The target is the virulence factor MviM homolog from Enterobacterales.

Target sequence: MSKLRIGVVGLGGIAQKAYLPILSQAVDWQLVGGFSPNQQKAQPVCDSYRMPYFSRLDSLAQQCDAVFVHSSTASHFQVVGELLAQGVHVYVDKPLAETLDQGEQLIELAAKQGVALMVGFNRRFAPLYRQLKQQMQLPASIRMDKHRANSVGPKDLRFNLAG

Starting nanobody, numbered sequentially along its chain: QVQLQESGGGLVQAGGSLRLSCAASGTIIKDYATGWYRQAPGKEREFVATIISETNTFYADSVKGRFTISRDNAKNTVYLQMNSLKPEDTAVYYCAVTRGISRLLQYWGQGTQVTVSS

A model of the two together, with the target as the first chain:
Amino acid sequence: MSKLRIGVVGLGGIAQKAYLPILSQAVDWQLVGGFSPNQQKAQPVCDSYRMPYFSRLDSLAQQCDAVFVHSSTASHFQVVGELLAQGVHVYVDKPLAETLDQGEQLIELAAKQGVALMVGFNRRFAPLYRQLKQQMQLPASIRMDKHRANSVGPKDLRFNLAG
Amino acid sequence: QVQLQESGGGLVQAGGSLRLSCAASGTIIKDYATGWYRQAPGKEREFVATIISETNTFYADSVKGRFTISRDNAKNTVYLQMNSLKPEDTAVYYCAVTRGISRLLQYWGQGTQVTVSS
């Protein structure tokens, strides 16, 4: 089985202090690269973690199973939406988006794409990654038999969401 | 067997409009997210737009305000209305539907060429 391929969007203080040191430990996953609009500031960070800088979000998304988003709140709707639309699992700093309507759109998109959307979760990622990996490998028939085969909609596929 | 057939591409001058269609068979598109992607020669495929429901659509920044995704569930067809076209919109356009968990159950059409001349 191949390791989960993990990318990072937003390479500022939160990412450098709280996430990159843990993500760069290559035990259960592979840290494949980072993206940020400001290449001049992002490149030294990527170099220090010995990972590629990606100049386009699409390019990073295509190489990743999951992406950690630590960019500004104003960017969350577009960045998270583009990742989810491409079938990528997303962890994003809270708040998920600037408005309730934006957040609801992202949640529905994640459900329809069958991908995880995790907001503000932090316990060193390990439990969440194990849960994500297990659920993403479950057959659809087993998932449908889990008490919710007749329940409403894609929201039954969502993981934990911190508002 | 899921099949997606794109149509509506062609040659158009900058500032013009085209409407792409993606007719689906073997799946019911209203139950899934269906989207448009594009790939220009020598470039990686990029996301264009997706429709989740009639009131929930999402667009790449580069096309926002110019392109509109819609669908006709009775015809099992997704549309992309492209206005104010620019030469950088030149690409092969593909529709795709995601059925299931992540990209593992993703189905693609064969593509339709859009060429925007200056």

Nothing here is measured: every structure and every effect on binding comes from a prediction model.

The first trial makes I52H/F58Q in the binder's CDR2, and predicted binding is much weaker. In the starting design, our incumbent, I52 rests against target E108, L109 and K112, while F58 covers target F77, Q78, G81 and E82. With polar replacements, the model cannot place the binder reliably. Lost nonpolar packing is a plausible cause, though we cannot divide the blame.

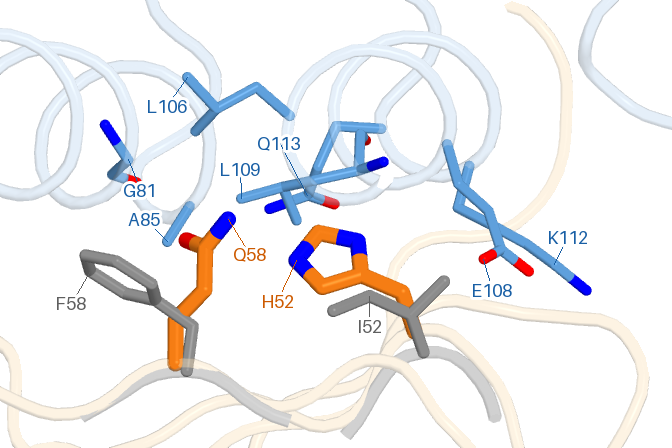
I52H/F58Q overlaid on the incumbent's pose near target G81, L109 and K112, with old side chains gray, new ones orange and target residues blue. Here and below, any dashes link polar atoms that lie close in one sampled model; the description keeps to bonds found in a majority of the models.

Next, S53T in CDR2 is predicted to impair binding. Serine and threonine both just graze target E108, but binder N56 loses its hydrogen bond to the target's Q105 backbone, and binder R103 its packing against target Q86. The added methyl may nudge the loop.

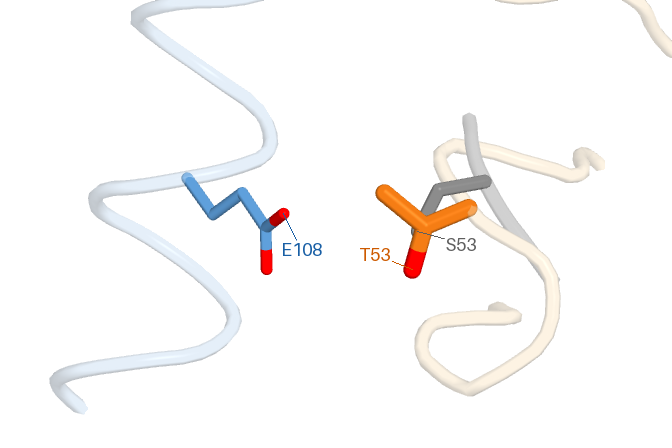
S53T beside target E108.

With N56L/Y59D, also in CDR2, the modelled interface deteriorates sharply. Binder N56 hydrogen-bonds to target Q105 and E108; leucine has no polar side-chain atoms and instead lies against target F77 and Q105. Binder position 59 keeps its backbone bond to target Q78. The binder shifts, and framework Y37 and E44 lose their bonds to target A85 and S59. I suspect the missing amide, but neither mutation is tested alone.

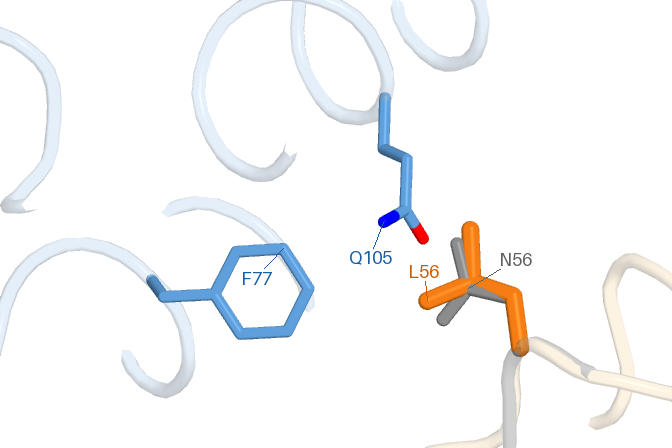
N56L near target F77 and Q105, with the old binder overlaid on the new pose.

R103Y takes us to CDR3, and is expected to reduce affinity greatly. Despite the like charge of target R5 nearby, the binder's arginine hydrogen-bonds to the backbone of target A61, C64 and Q86. Tyrosine yields no dependable pose, probably because one hydroxyl cannot replace a guanidinium group's spread of donors.

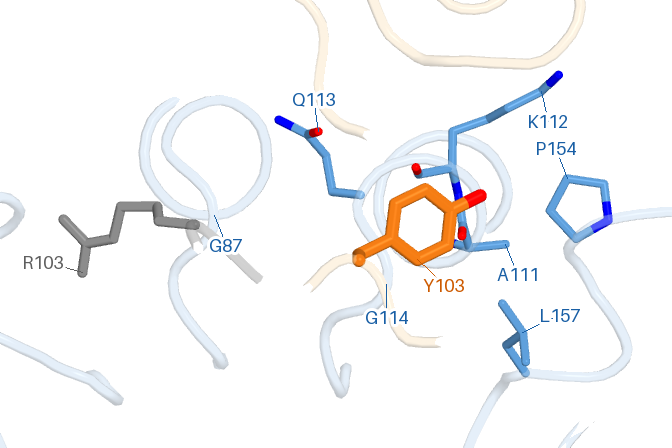
R103Y overlaid on the incumbent's pose near target G87, Q113 and G114.

When we try I52Y/S102W, computed binding goes down steeply. Binder I52 normally sits on the target helix carrying L109, and S102, in CDR3, pairs backbone to backbone with target Q113 and G114. The variant has no settled placement, and either aromatic ring could be responsible.

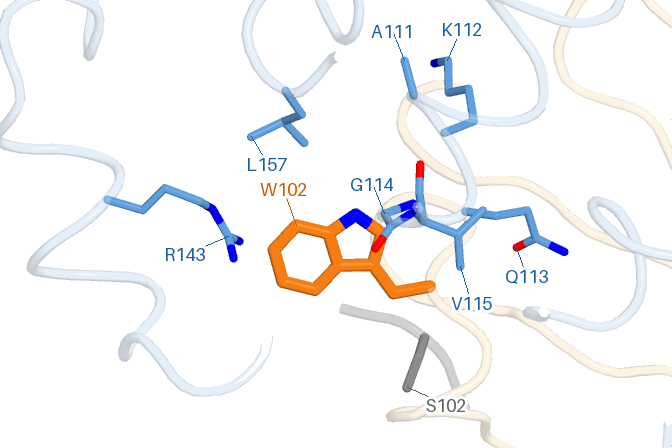
S102W overlaid on the incumbent's pose near target Q113, G114 and V115.

S102A leaves predicted binding essentially unchanged, so the incumbent stays. Alanine keeps the backbone bonds to target Q113 and G114 and adds packing on target G87, while binder R103 loses its packing on target Q86. The serine hydroxyl appears dispensable here.

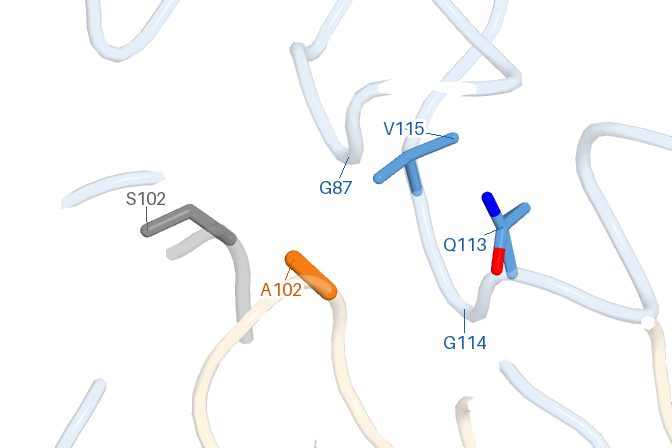
S102A among target G87, Q113 and G114.

The pair D31Q/R103S is predicted to impair binding severely. Binder D31, in CDR1, only brushes target K112, whereas R103 reaches the backbone of target A61, C64 and Q86. No reliable complex emerges. Serine's short reach is the likelier cause, although D31Q may contribute.

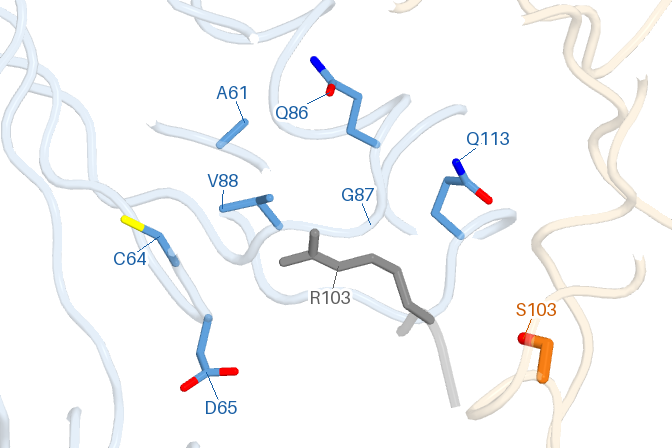
R103S overlaid on the incumbent's pose near target A61, C64 and Q86.

For S53I, predicted binding is far weaker, and the binder's position becomes uncertain. The serine's faint contact with target E108 hardly explains that. Since threonine and isoleucine both branch at the beta carbon, this part of CDR2 may tolerate branching poorly.

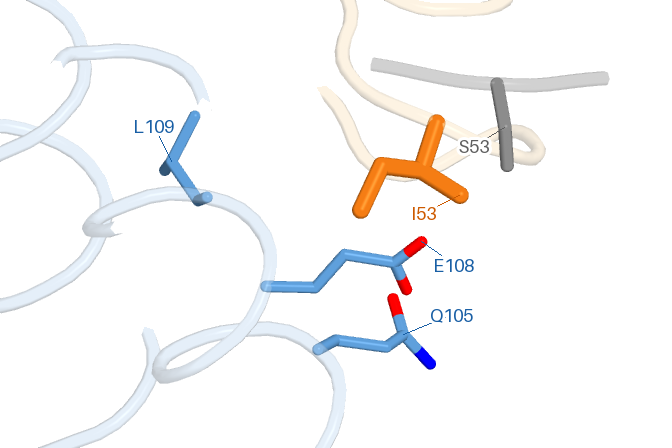
S53I near target Q105, E108 and L109.

Back in CDR3, G100T/I101Y makes computed binding go down. Glycine lightly touches target Q113 and G114, while threonine holds no lasting contact. Tyrosine gives up isoleucine's packing on target M136 and merely skims Q113 and G114. Binder T98 also loses its hydrogen bond to target Q113, suggesting that the pair unsettles the loop.

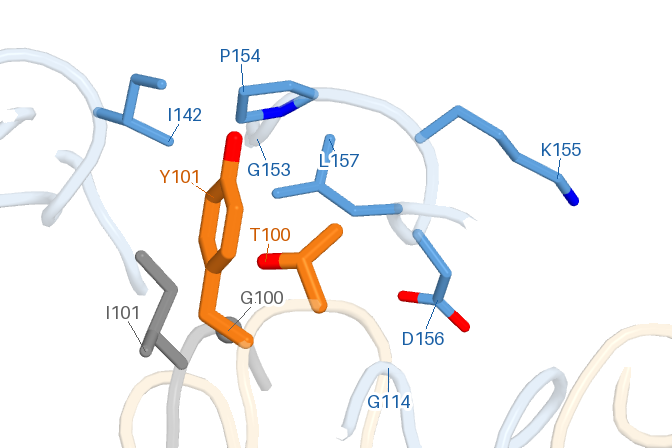
G100T/I101Y with target G114, I142 and P154.

A33Q/T57I is expected to reduce affinity substantially. Binder A33, in CDR1, nestles against target Q113, and T57, in CDR2, is only just in touch with target Q105. The variant cannot be placed with confidence. Glutamine may crowd the alanine's spot, but the two effects are inseparable.

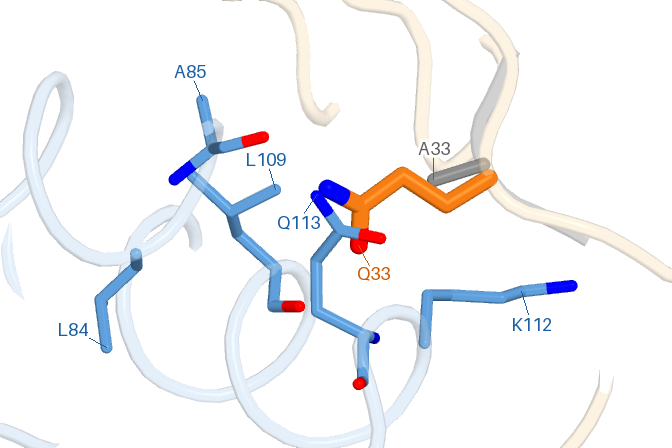
A33Q overlaid on the incumbent's pose near target A85, L109 and Q113.

With S102L alone, the modelled interface deteriorates drastically, leaving no trustworthy pose. Alanine preserves this position's backbone bonds to target Q113 and G114, so why not leucine? A branched, greasy side chain may suit these surroundings poorly, but the contacts do not settle it.

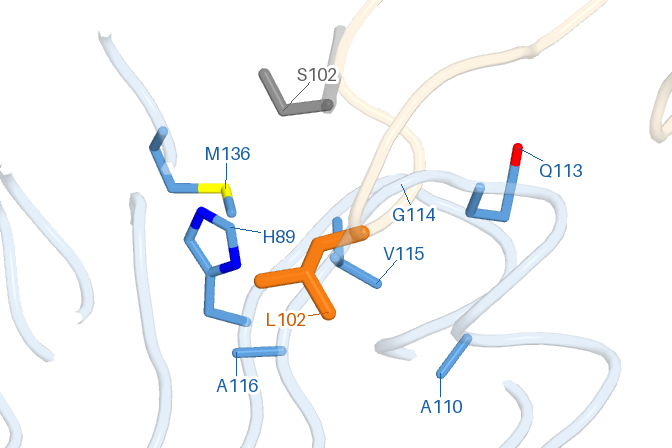
S102L overlaid on the incumbent's pose near target H89, Q113 and G114.

Now F58M/I101W, for which predicted binding is much weaker. It trades the binder's ring over target F77 and G81 for a flexible chain, and the isoleucine on target M136 for a bulky indole. Both remain hydrophobic, yet no convincing complex forms, so shape may matter at either site.

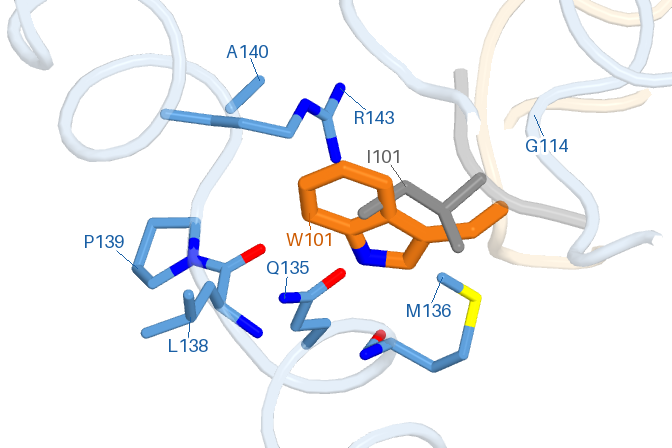
I101W overlaid on the incumbent's pose near target G114, M136 and L138.

F58V, on its own, is predicted to impair binding heavily, and the pose is again uncertain. Target G81 has no side chain, leaving room on its helix for the binder's phenylalanine to lie among target F77, Q78 and E82. Valine is presumably too short to cover that surface.

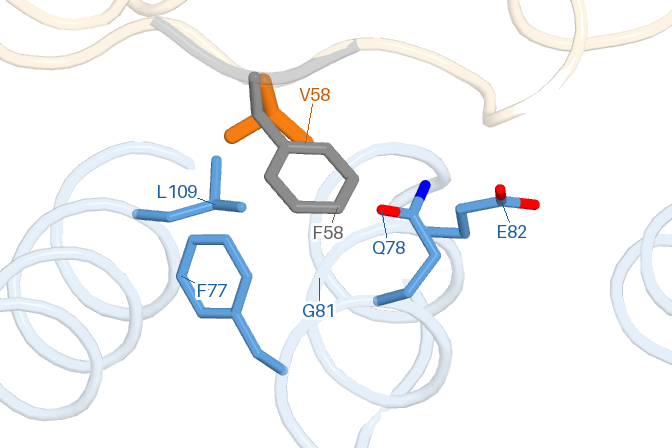
F58V overlaid on the incumbent's pose near target F77, Q78, G81 and E82.

I101P in CDR3 is expected to enhance affinity, and it becomes the incumbent. Where isoleucine leans on target M136, proline rests on H89, in a target strand. Neighboring binder S102 now hydrogen-bonds to target D65. Proline restricts the backbone, so it may hold the loop in a shape that suits this surface.

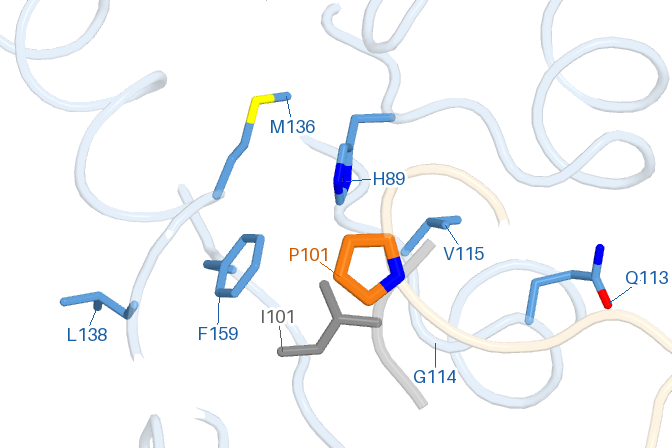
I101P with target H89, G114 and M136.

On that new background, F58H sends computed binding sharply down. Histidine still touches target F77 and picks up L109, but loses the packing on Q78, G81 and E82. The binder moves, and its framework D61 comes away from target Q78. An aromatic ring alone seems insufficient when it is smaller and more polar.

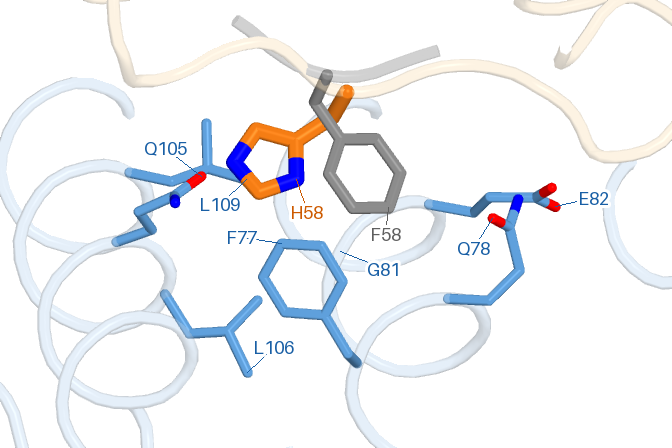
F58H among target F77, G81 and L109.

With D31W/F58S, predicted binding is far weaker than the incumbent's, with no dependable pose. Binder D31 has only its marginal contact with target K112 to lose, while serine removes the ring covering target G81. This fits the other substitutions at binder position 58, though the tryptophan's share is unknown.

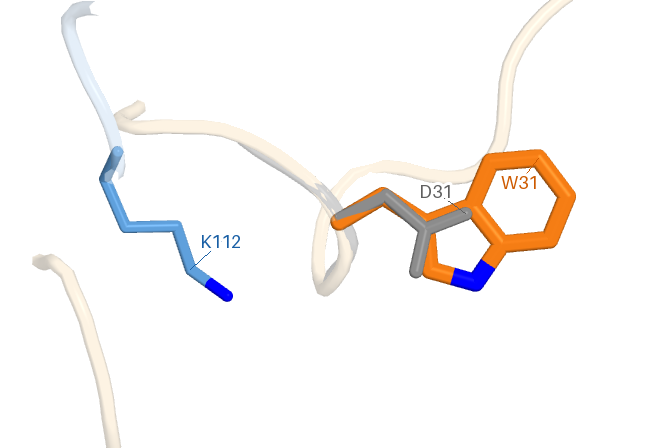
D31W overlaid on the incumbent's pose beside target K112.

Then we make T98L/S102R in CDR3, and the modelled interface improves; both mutations are kept. Threonine hydrogen-bonds to target Q113; leucine bonds to it through the backbone and packs against target Q86. Serine's hydrogen bond to target D65 becomes a salt bridge with arginine, which also lies along target L4 and hydrogen-bonds to the S2 side chain and the S2 and K3 backbone.

Elsewhere, binder Y37 gains packing on target Q86 as F47 loses it, and binder A33 leaves target Q113. Binder I52 adds a backbone bond to target K112, though binder R71 now sits near that like charge. Arginine's length and charge plausibly suit these polar target loops, but neither mutation is isolated, and both are tested only with P101 present.

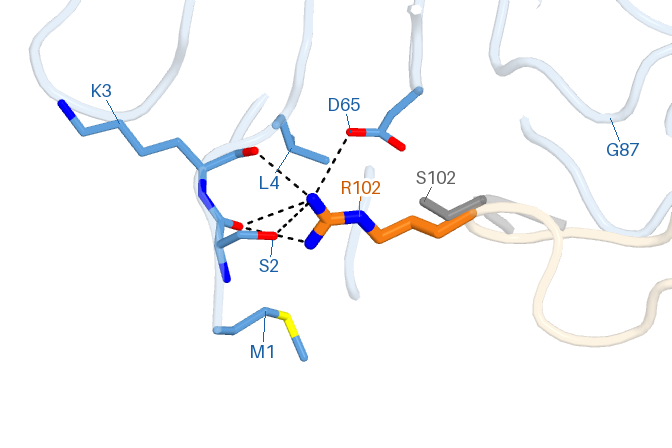
S102R with target S2, K3, L4 and D65.

The best design overall carries T98L/I101P/S102R. Its modelled interface is confident, and its predicted binding is much stronger than the starting nanobody's.

Final sequence: QVQLQESGGGLVQAGGSLRLSCAASGTIIKDYATGWYRQAPGKEREFVATIISETNTFYADSVKGRFTISRDNAKNTVYLQMNSLKPEDTAVYYCAVLRGPRRLLQYWGQGTQVTVSS

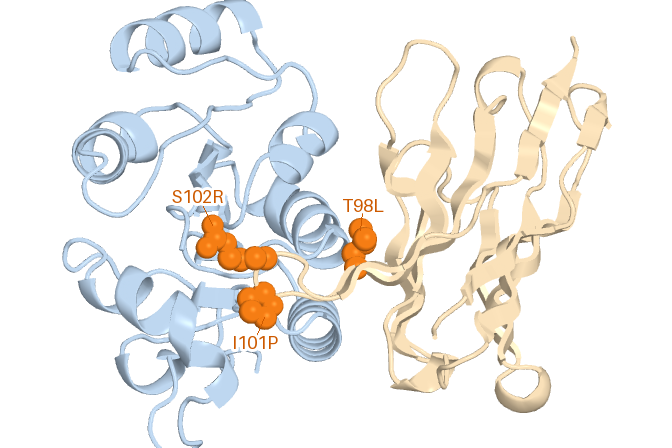
The final complex, with the target pale blue, the binder pale orange and side chains that differ from the start as orange spheres.

So what does this target want? In CDR2, the predictions favor phenylalanine at binder position 58, covering target F77, Q78, G81 and E82; every variant replacing it fares far worse. They favor unbranched serine at 53 and, on the evidence of paired mutations only, isoleucine at 52 against target L109 and asparagine at 56 bonding to target Q105 and E108. The binder's framework also contributes, with Y37 and F47 at target A85 and E46 forming a salt bridge with target R56, though these positions go untested.

In CDR3, the predictions favor arginine at 103 to donate hydrogen bonds to the target's backbone, and proline at 101 against target H89. With that proline in place, they favor leucine at 98 on target Q86 together with arginine at 102 reaching target D65. They argue against replacing binder F58 or R103, branching at 53 and leucine at 102 in the original loop, and they give no support to large aromatics at 101 through 103.